# Side-chain swaps in an antibody Fv against an S-protein homolog

The target was an S-protein homolog from Saponaria officinalis.

Target sequence: MNSYKKINAFILTLFLLSNVFITSSCSSSIQDNNDVSKVVPNLHFCYSLMPNTLIHIANYLNQGAALTVHCKSKDDDLGTQILDFGRYFEFRFKPNFWGTTLFYCDFSWSGGKQHIDIYKYKRDLHRCCDNCVWNVDNMGMHGINKFTIKSDVEFTWNTTI

Starting Fv, numbered sequentially along each chain: VH: QVQLVQSGAEVKKPGSSVKVSCKASGGTFEKYYISWVRQAPGQGLEWMGGIIPSAHFINYAQKFQGRVTITADESTSTAYMELSSLRSEDTAVYYCARDLLWWIFDDGDAIWGQGTMVTVSS VL: DIQMTQSPSTLSASVGDRVTITCRASQSISDKLAWYQQKPGKAPKLLIYKADKLESGVPSRFSGSGSGTEFTLTISSLQPDDFATYYCQQYDFIPYTFGGGTKVEIK

The predicted pose of the binder on its target:
Amino acid sequence: MNSYKKINAFILTLFLLSNVFITSSCSSSIQDNNDVSKVVPNLHFCYSLMPNTLIHIANYLNQGAALTVHCKSKDDDLGTQILDFGRYFEFRFKPNFWGTTLFYCDFSWSGGKQHIDIYKYKRDLHRCCDNCVWNVDNMGMHGINKFTIKSDVEFTWNTTI
Amino acid sequence: QVQLVQSGAEVKKPGSSVKVSCKASGGTFEKYYISWVRQAPGQGLEWMGGIIPSAHFINYAQKFQGRVTITADESTSTAYMELSSLRSEDTAVYYCARDLLWWIFDDGDAIWGQGTMVTVSS
Amino acid sequence: DIQMTQSPSTLSASVGDRVTITCRASQSISDKLAWYQQKPGKAPKLLIYKADKLESGVPSRFSGSGSGTEFTLTISSLQPDDFATYYCQQYDFIPYTFGGGTKVEIK
């Protein structure tokens, strides 16, 4: 745990001390185009490549609907959670060194069900960093970007019986 | 009826820190986005950052990155903003504001604290 | 950062006048714009959210319009209580940013 943090901080420090890497990833994109509207890629980066990561899943389904959530990884089964309106389920982990950490969840309620990847390292590291918030409503599952505070990953319900 | 009540006015010396509190009463606190906004005398409004307490979901305006720390205590329904290395231009009224489920419903039910005057002078 | 340009900075008007305040964003913010009223020594009060939605308890003489980059606050018939400073705010992207304000004064 501590050596992971030291290594990550050291790698991040090397990138900051190397002006070429920092300038290439951020400043040159904006300066080269001279037009902020052309900077489509996410310019936000997590402070660490292996942050202590919190997944937060909240139930905002319409009145009276309970949400059933069952999350797993390759090595962990987090058990079945039943969430009343406004309740949440959360768990913490540290992404693996290889950048392949994956958690997936089965969601169900009276109006539908769905299986989603709640966390994928390549998708989520620089999108939600160390706090990946998911809001669940009648329209689906909405992943919140930490840097824009907008939903940027969305899944809809499967309503087949 | 939900209210946000802030700590009292403070007079600080340059180089010191100030910690302003924002207590929610009459409703739930921890699942809402709580913003901090300041207003220098005779000036406009400037967003500093915010927090969703239950998710530890914290954001800072880049201008204040490294000087501002936003925290919350769910057991007391209180948010905090601490600004360090104070300068005379940090003299302002500091507000907290709560928004109900802002990113899902966007229903505009913003509730503001009364403001906290922070004066930085030698 | 999204710059919010508000005009006019000061506006002199009489009771009963129709008042229009304009706000421009440096990039599209879709409909994520709020209008606030502020009186001296008081916290801002939300008037309009989502560009055109009237906040509960706000008089119907206030209205908002616009989307994308151009937005307007209108007071259809100015009342004595409406002499204040008005701010627009975008809340589409952090940092949230405010217009410079419009002070509405008695003519």
């Amino acid at each position: 745990m501590n050596s992971y943090k030291k290594i990550n901080a050291f790698i991040l420090t090397l990138f900051l001390l190397s002006n070429v890497f920092i300038t290439s990833s951020c400043s040159s994109s904006i300066q080269d185009n001279n037009d902020v509207s052309k900077v489509v890629p996410n310019l936000h980066f997590c402070y660490s490549l292996m942050p202590n990561t919190l997944i937060h899943i909240a139930n905002y389904l319409n009145q009276g609907a309970a949400l059933t959530v069952h999350c797993k990884s390759k090595d962990d089964d987090l058990g079945t959670q039943i969430l009343d309106f406004g309740r949440y389920f959360e768990f913490r982990f540290k992404p693996n060194f290889w950048g392949t950490t994956l958690f997936y969840c089965d969601f169900s309620w009276s109006g539908g069900k769905q299986h989603i990847d709640i966390y994928k390292y390549k998708r989520d590291l620089h999108r939600c960093c160390d706090n990946c918030v998911w809001n669940v409503d009648n329209m689906g599952m909405h992943g919140i970007n930490k840097f824009t505070i907008k939903s940027d990953v969305e899944f809809t319900w499967n309503t087949t019986i | 009826q939900v209210q946000l009540v802030q700590s009292g006015a403070e007079v600080k010396k340059p180089g010191s820190s100030v910690k302003v509190s924002c207590k929610a009463s009459g409703g739930t606190f921890e699942k809402y986005y709580i913003s901090w906004v300041r207003q220098a005398p005779g000036q406009g409004l400037e967003w500093m950052g915010g927090i969703i307490p239950s998710a530890h979901f914290i954001n800072y305006a880049q201008k204040f990155q490294g000087r501002v720390t936003i925290t919350a205590d769910e057991s007391t329904s209180t948010a905090y903003m601490e600004l360090s290395s104070l300068r005379s231009e940090d003299t302002a009224v500091y507000y907290c504001a709560r928004d109900l489920l802002w990113w899902i419903f966007d229903d505009g039910d913003a509730i503001w604290g009364q403001g906290t005057m922070v004066t930085v002078s030698s | 950062d999204i710059q919010m340009t508000q005009s006019p900075s000061t506006l002199s008007a009489s009771v009963g006048d129709r008042v229009t305040i304009t706000c421009r964003a440096s990039q599209s913010i879709s409909d994520k714009l709020a209008w606030y009223q502020q009186k001296p020594g008081k916290a801002p009060k939300l008037l309009i959210y989502k560009a055109d939605k009237l906040e509960s308890g706000v008089p119907s003489r206030f209205s908002g319009s616009g989307s994308g980059t151009e937005f307007t606050l209108t007071i259809s018939s100015l009342q004595p209580d409406d002499f204040a400073t008005y701010y627009c705010q975008q809340y589409d992207f952090i940092p949230y940013t405010f217009g410079g304000g419009t002070k509405v004064e008695i003519k």

All structures and changes in binding were predicted by computation, and none was measured.

## 1. VH Ala55 to Gln

The VH Ala55 to Gln mutant showed much poorer predicted binding than the starting design. In CDR-H2, alanine had packed against target His56 while its backbone hydrogen-bonded to target Asn131. Glutamine gave no reliable pose, perhaps because a longer side chain did not fit so close to the target.

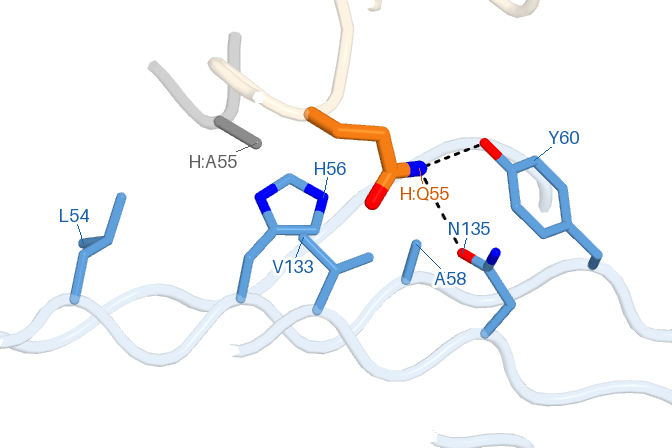
VH Ala55 to Gln near target Leu54, His56 and Val133, with the old side chain gray, the new one orange and the target blue. Here and below, any dashes link polar atoms that lie close in one sampled model; the text counts only contacts that most of the models share.

## 2. VH Phe57 to Tyr

Swapping VH Phe57 to Tyr was predicted to be strongly unfavorable for binding. This CDR-H2 ring had lain against target Val133, Ile144, Lys146 and Ile149, a largely nonpolar patch. The mutant could not be placed with confidence, suggesting that the patch had little tolerance for an added hydroxyl.

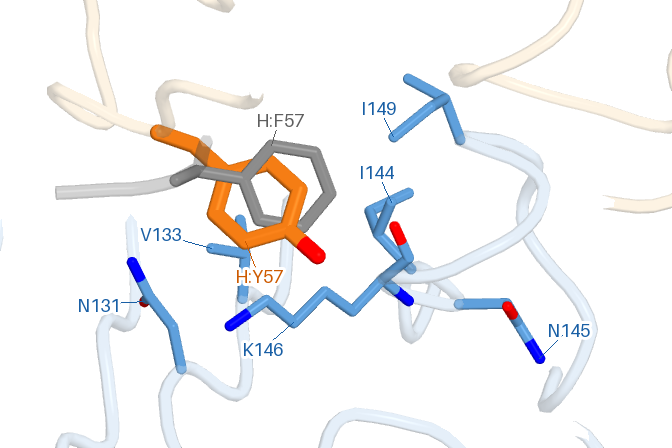
VH Phe57 to Tyr with target Val133, Ile144, Lys146 and Ile149.

## 3. VL Phe93 to Asn and VL Ile94 to Arg

The mutant combining VL Phe93 to Asn and VL Ile94 to Arg was predicted to be sharply affinity-lowering. In CDR-L3, Phe93 had touched target Thr148 and Lys150, and Ile94 had covered target Phe147, Thr148 and Ile149. No dependable pose emerged. Polar replacements may have spoiled this packing, but the two effects could not be separated.

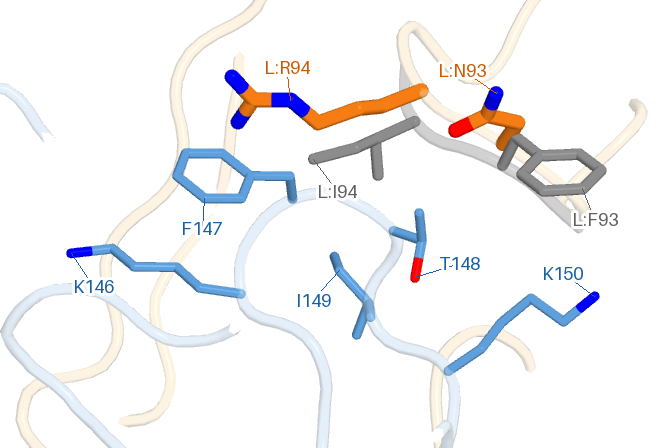
VL Phe93 to Asn and Ile94 to Arg, laid onto the earlier pose beside target residues Lys146 to Lys150.

## 4. VH Phe57 to Glu

The VH Phe57 to Glu mutant showed poorer predicted binding. Glutamate traded the ring's packing for a hydrogen bond to target Asn131 and a salt bridge with target Lys146. The pose shifted, adding some packing elsewhere but breaking hydrogen bonds from VH His56 and Asn59 and the salt bridge from VL Asp92 to target Lys150. The new interactions apparently did not repay these losses.

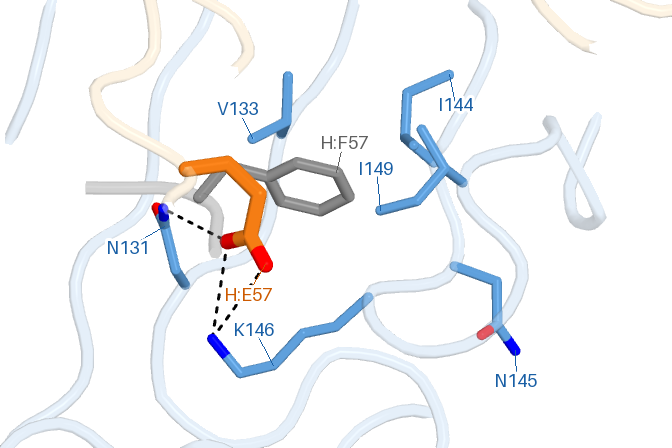
VH Phe57 to Glu with target Asn131, Val133 and Lys146.

## 5. VH Asn59 to Gln

Changing VH Asn59 to Gln was highly unfavorable for modelled binding. This CDR-H2 asparagine had hydrogen-bonded to the backbone of target Lys146 and packed against target Ile149. Glutamine yielded no trustworthy pose. Its extra methylene may have carried the amide past its partner.

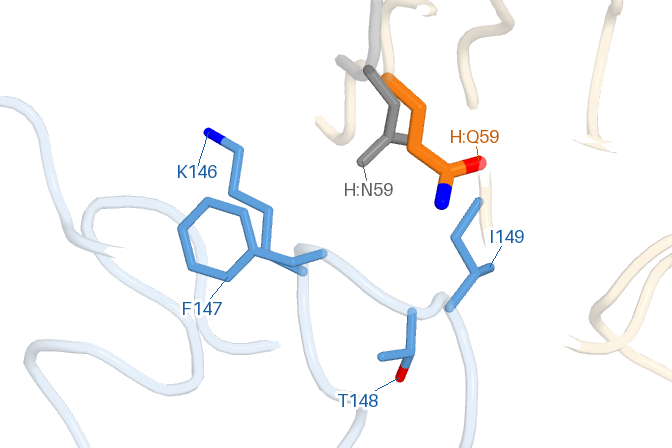
VH Asn59 to Gln, laid onto the earlier pose beside target Lys146 and Ile149.

## 6. VH Ala55 to Thr

The VH Ala55 to Thr mutant was predicted to lower affinity greatly. With no reliable pose, alanine's contacts with target His56 and Asn131 could not be confirmed for threonine. Even a small branched side chain seemed too much here.

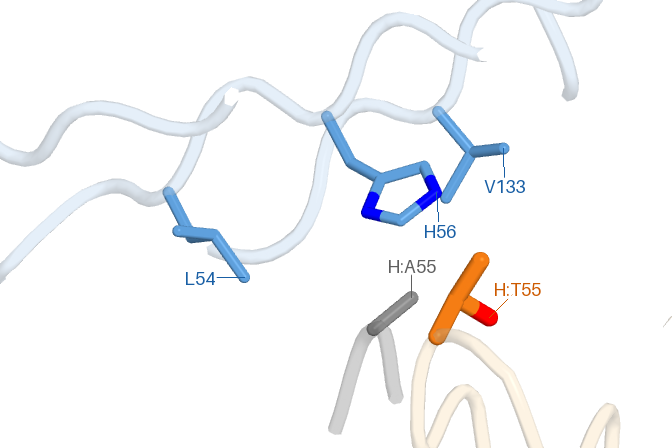
VH Ala55 to Thr with target Leu54, His56 and Val133.

## 7. VH Ala55 to Val and VH Phe105 to Arg

The mutant carrying VH Ala55 to Val and VH Phe105 to Arg showed far poorer predicted binding. Its pose was uncertain. Phe105, in CDR-H3, had made no steady target contact, so crowding by valine near target His56 was a plausible cause, although arginine could have contributed.

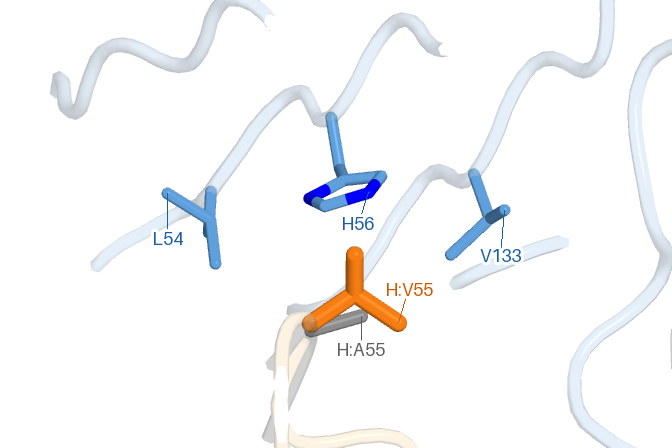
VH Ala55 to Val, laid onto the earlier pose near target Leu54, His56 and Val133.

## 8. VH Ala55 to Met

Swapping VH Ala55 to Met was very unfavorable for predicted binding. Methionine, though flexible and nonpolar, gave no convincing pose. Size, more than polarity, appeared to limit what could sit against target His56.

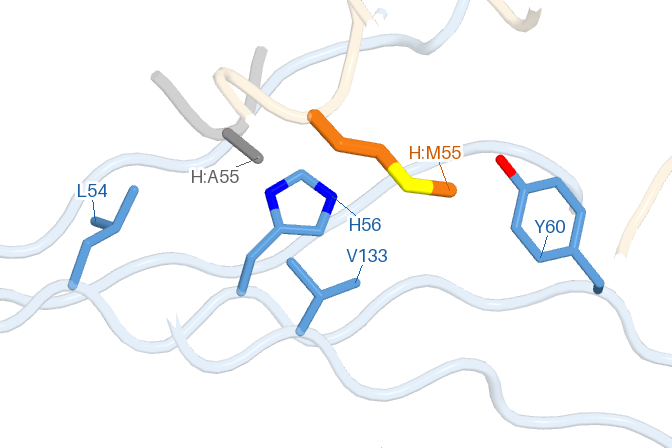
VH Ala55 to Met with target Leu54, His56, Tyr60 and Val133.

## 9. VH Phe57 to Leu

The VH Phe57 to Leu mutant was predicted to be affinity-enhancing and became the running best. Of the ring's packing partners, leucine kept only target Val133, so the contacts alone did not explain the gain. Together with the tyrosine and glutamate mutants, it suggested a preference for a compact nonpolar side chain.

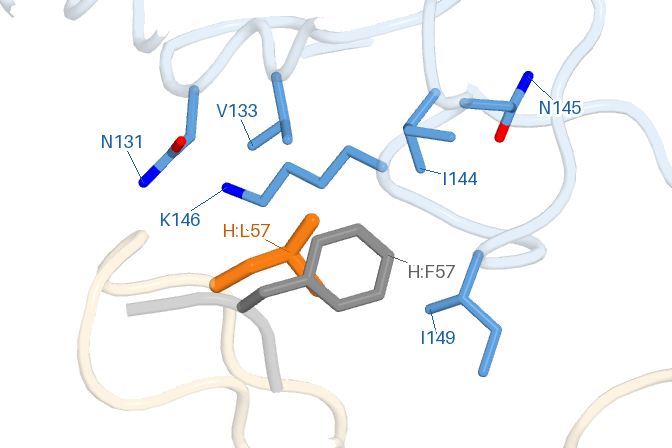
VH Phe57 to Leu with target Val133, Ile144, Lys146 and Ile149.

## 10. VH Trp103 to Gly

The VH Trp103 to Gly mutant showed better predicted binding and became the running best, retaining Leu57. The CDR-H3 tryptophan had packed against target Tyr60, Asn135, His142, Ile144 and Ser151 and hydrogen-bonded to target Asp137. Glycine instead made a backbone-to-backbone hydrogen bond with target Ile149.

The pose shifted. VH Trp102 left target Ile144 for Asn135 and Ile149, VH Ile104 gained a backbone hydrogen bond to target Asn135, and VL Asp92 lost its salt bridge. Removing the bulky ring probably let the loop's main chain settle against the target.

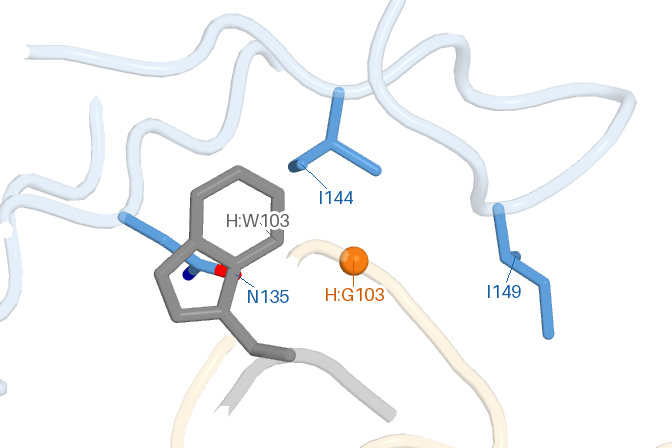
VH Trp103 to Gly, with the old binder laid onto the new pose, near target Asn135, Ile144 and Ile149.

## 11. VH Glu30 to Ser and VH Leu101 to Phe

Together, VH Glu30 to Ser and VH Leu101 to Phe were favorable for predicted binding, and both joined the running best. Glu30, in CDR-H1, had only grazed target Gly86, and serine made no steady contact. In CDR-H3, Leu101 had brushed target Lys150, whereas Phe101 hydrogen-bonded to it through the backbone; VL Tyr96 lost its own bond to that lysine. The new bond may have helped, but neither swap was tested alone.

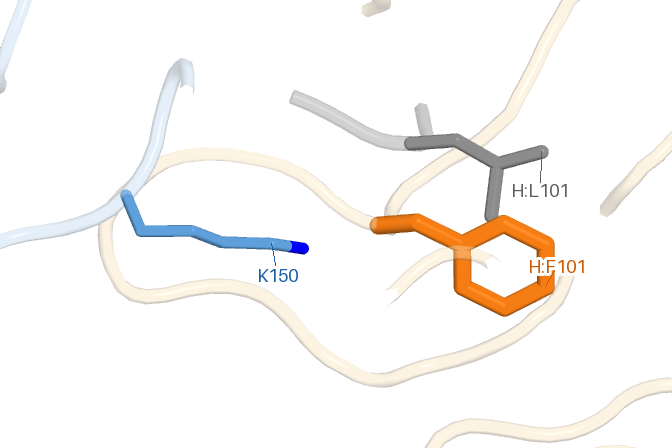
VH Leu101 to Phe beside target Lys150.

## 12. VH Ile58 to Pro and VH Gly103 to Leu

The mutant with VH Ile58 to Pro and VH Gly103 to Leu was predicted to be severely affinity-lowering. Ile58 had lightly touched target Lys146, and Gly103 had bonded to the backbone of target Ile149. No credible pose was found. Proline could have distorted CDR-H2, leucine could have obstructed the close approach of CDR-H3, or both.

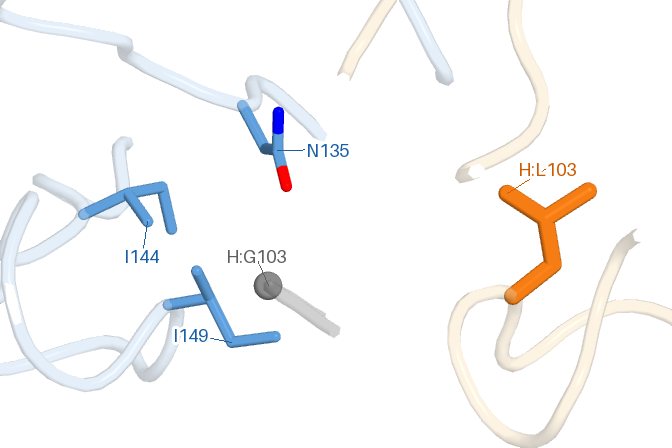
VH Gly103 to Leu, laid onto the earlier pose near target Asn135, Ile144 and Ile149.

## 13. VH Ile104 to Glu and VL Phe93 to His

The mutant pairing VH Ile104 to Glu with VL Phe93 to His showed poorer predicted binding. Ile104 had packed against target Tyr60, Asn135, Asp137 and His142. Glutamate kept contact with His142 and hydrogen-bonded to Asn135, but lost the Tyr60 packing and brought negative charge near Asp137. VL residue 93 merely exchanged a faint contact with target Thr148 for one with target Asn42. VH Trp102 and VL Ile94 also lost some packing. Charge repulsion was a likely, though unisolated, cause.

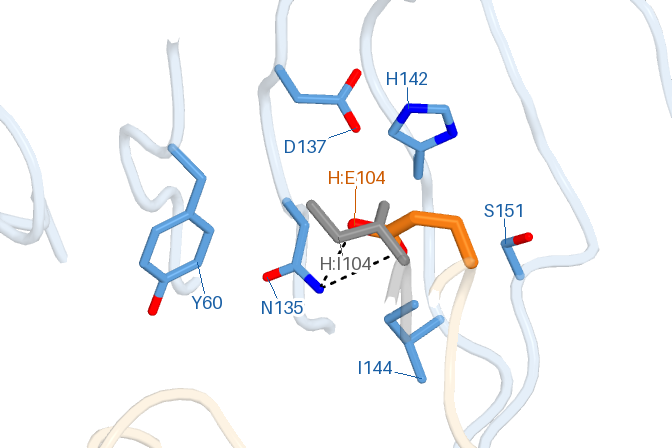
VH Ile104 to Glu with target Tyr60, Asn135, Asp137 and His142.

## 14. VL Phe93 to Ala

Swapping VL Phe93 to Ala was about neutral for predicted binding and was not carried forward. The ring had only skimmed target Thr148, and alanine made no steady contact. The ring thus seemed dispensable in this pose, pointing further toward Glu104 as the previous mutant's liability.

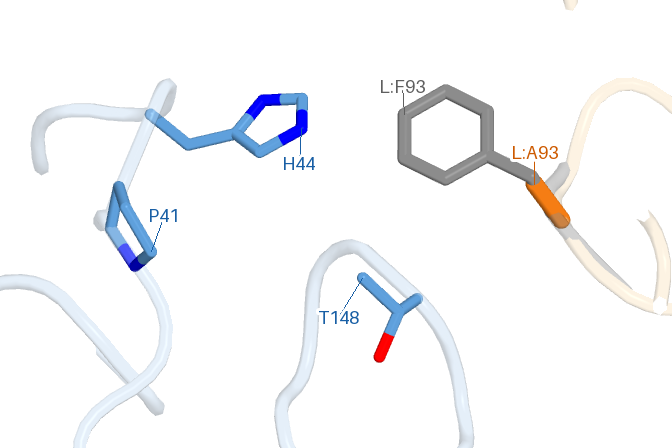
VL Phe93 to Ala near target Pro41, His44 and Thr148.

## 15. VL Tyr96 to His

The VL Tyr96 to His mutant was predicted to be roughly affinity-preserving, and the running best stood. Both CDR-L3 side chains made only slight contact with target Ile149. Target Lys150 lost backbone hydrogen bonds from VH Phe101 and VL Tyr91 but gained one, plus a salt bridge, from VL Asp92. These exchanges apparently balanced.

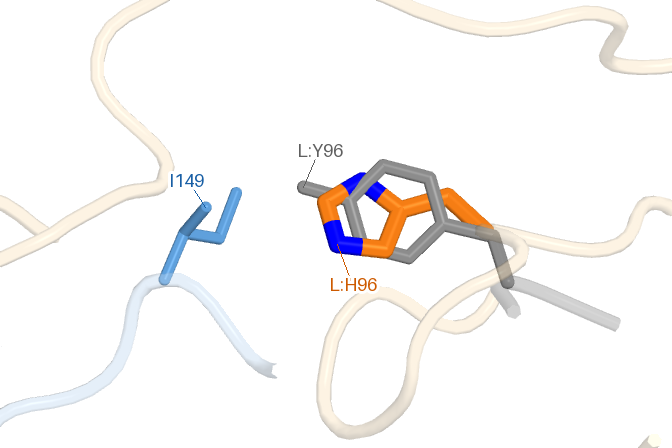
VL Tyr96 to His beside target Ile149.

## 16. VH Ala55 to Met

Made on the running best, the VH Ala55 to Met mutant again showed much poorer predicted binding. This time a pose was obtained. Methionine kept alanine's contacts and added packing on target Val133, but VH His56 lost its backbone hydrogen bond to target Asn131, and VH Ser54 and framework Glu74 lost contact with target Tyr88. The larger side chain seemed to displace its neighbors.

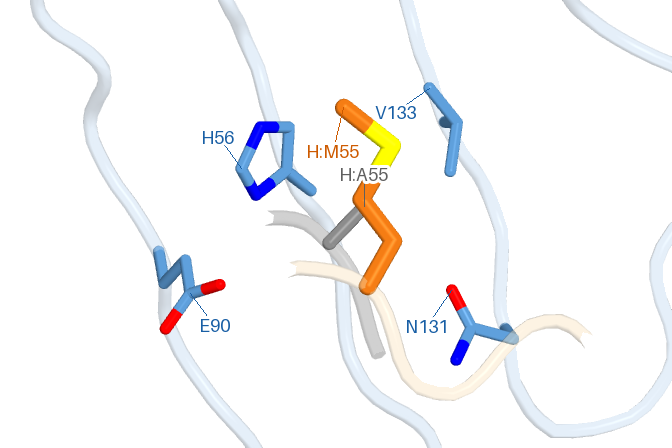
VH Ala55 to Met with target His56, Glu90, Asn131 and Val133.

## What the target wanted

The best design overall was mutant 11, which carried four VH swaps: Glu30 to Ser, Phe57 to Leu, Leu101 to Phe and Trp103 to Gly. Its interface was modelled with confidence, and its predicted binding was far better than at the start.

Final sequence: VH: QVQLVQSGAEVKKPGSSVKVSCKASGGTFSKYYISWVRQAPGQGLEWMGGIIPSAHLINYAQKFQGRVTITADESTSTAYMELSSLRSEDTAVYYCARDLFWGIFDDGDAIWGQGTMVTVSS VL: DIQMTQSPSTLSASVGDRVTITCRASQSISDKLAWYQQKPGKAPKLLIYKADKLESGVPSRFSGSGSGTEFTLTISSLQPDDFATYYCQQYDFIPYTFGGGTKVEIK

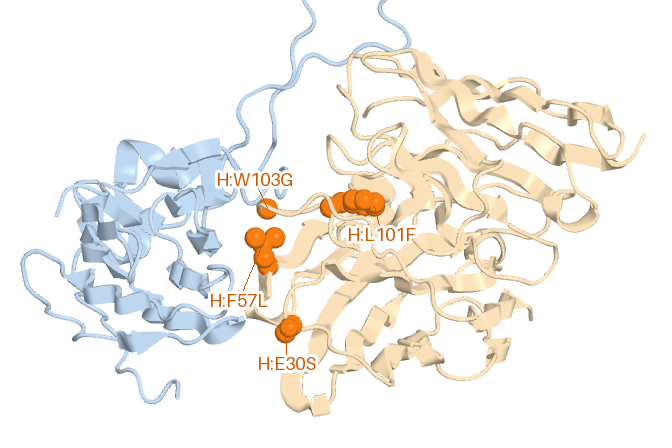
The final complex, with the target pale blue, the binder pale orange and the changed side chains as orange spheres.

In CDR-H2, the predictions favored alanine at VH 55, where the backbone bonded to target Asn131, a compact nonpolar leucine at VH 57 against target Val133, and asparagine at VH 59 to reach the backbone of target Lys146.

In CDR-H3, they favored glycine at VH 103 for backbone pairing with target Ile149, flanked by hydrophobic Trp102 and Ile104 over target Val133, Asn135 and Tyr60. VH Phe101 and VL Tyr91 made backbone bonds to target Lys150. VL Ile94 covered target Phe147, Thr148 and Ile149, although its role was never isolated, while VL 93 tolerated alanine and VL 96 histidine.

The predictions argued against anything larger than alanine at VH 55, polar groups at VH 57, a longer amide at VH 59 and, less certainly, bulk at VH 103 or negative charge near target Asp137.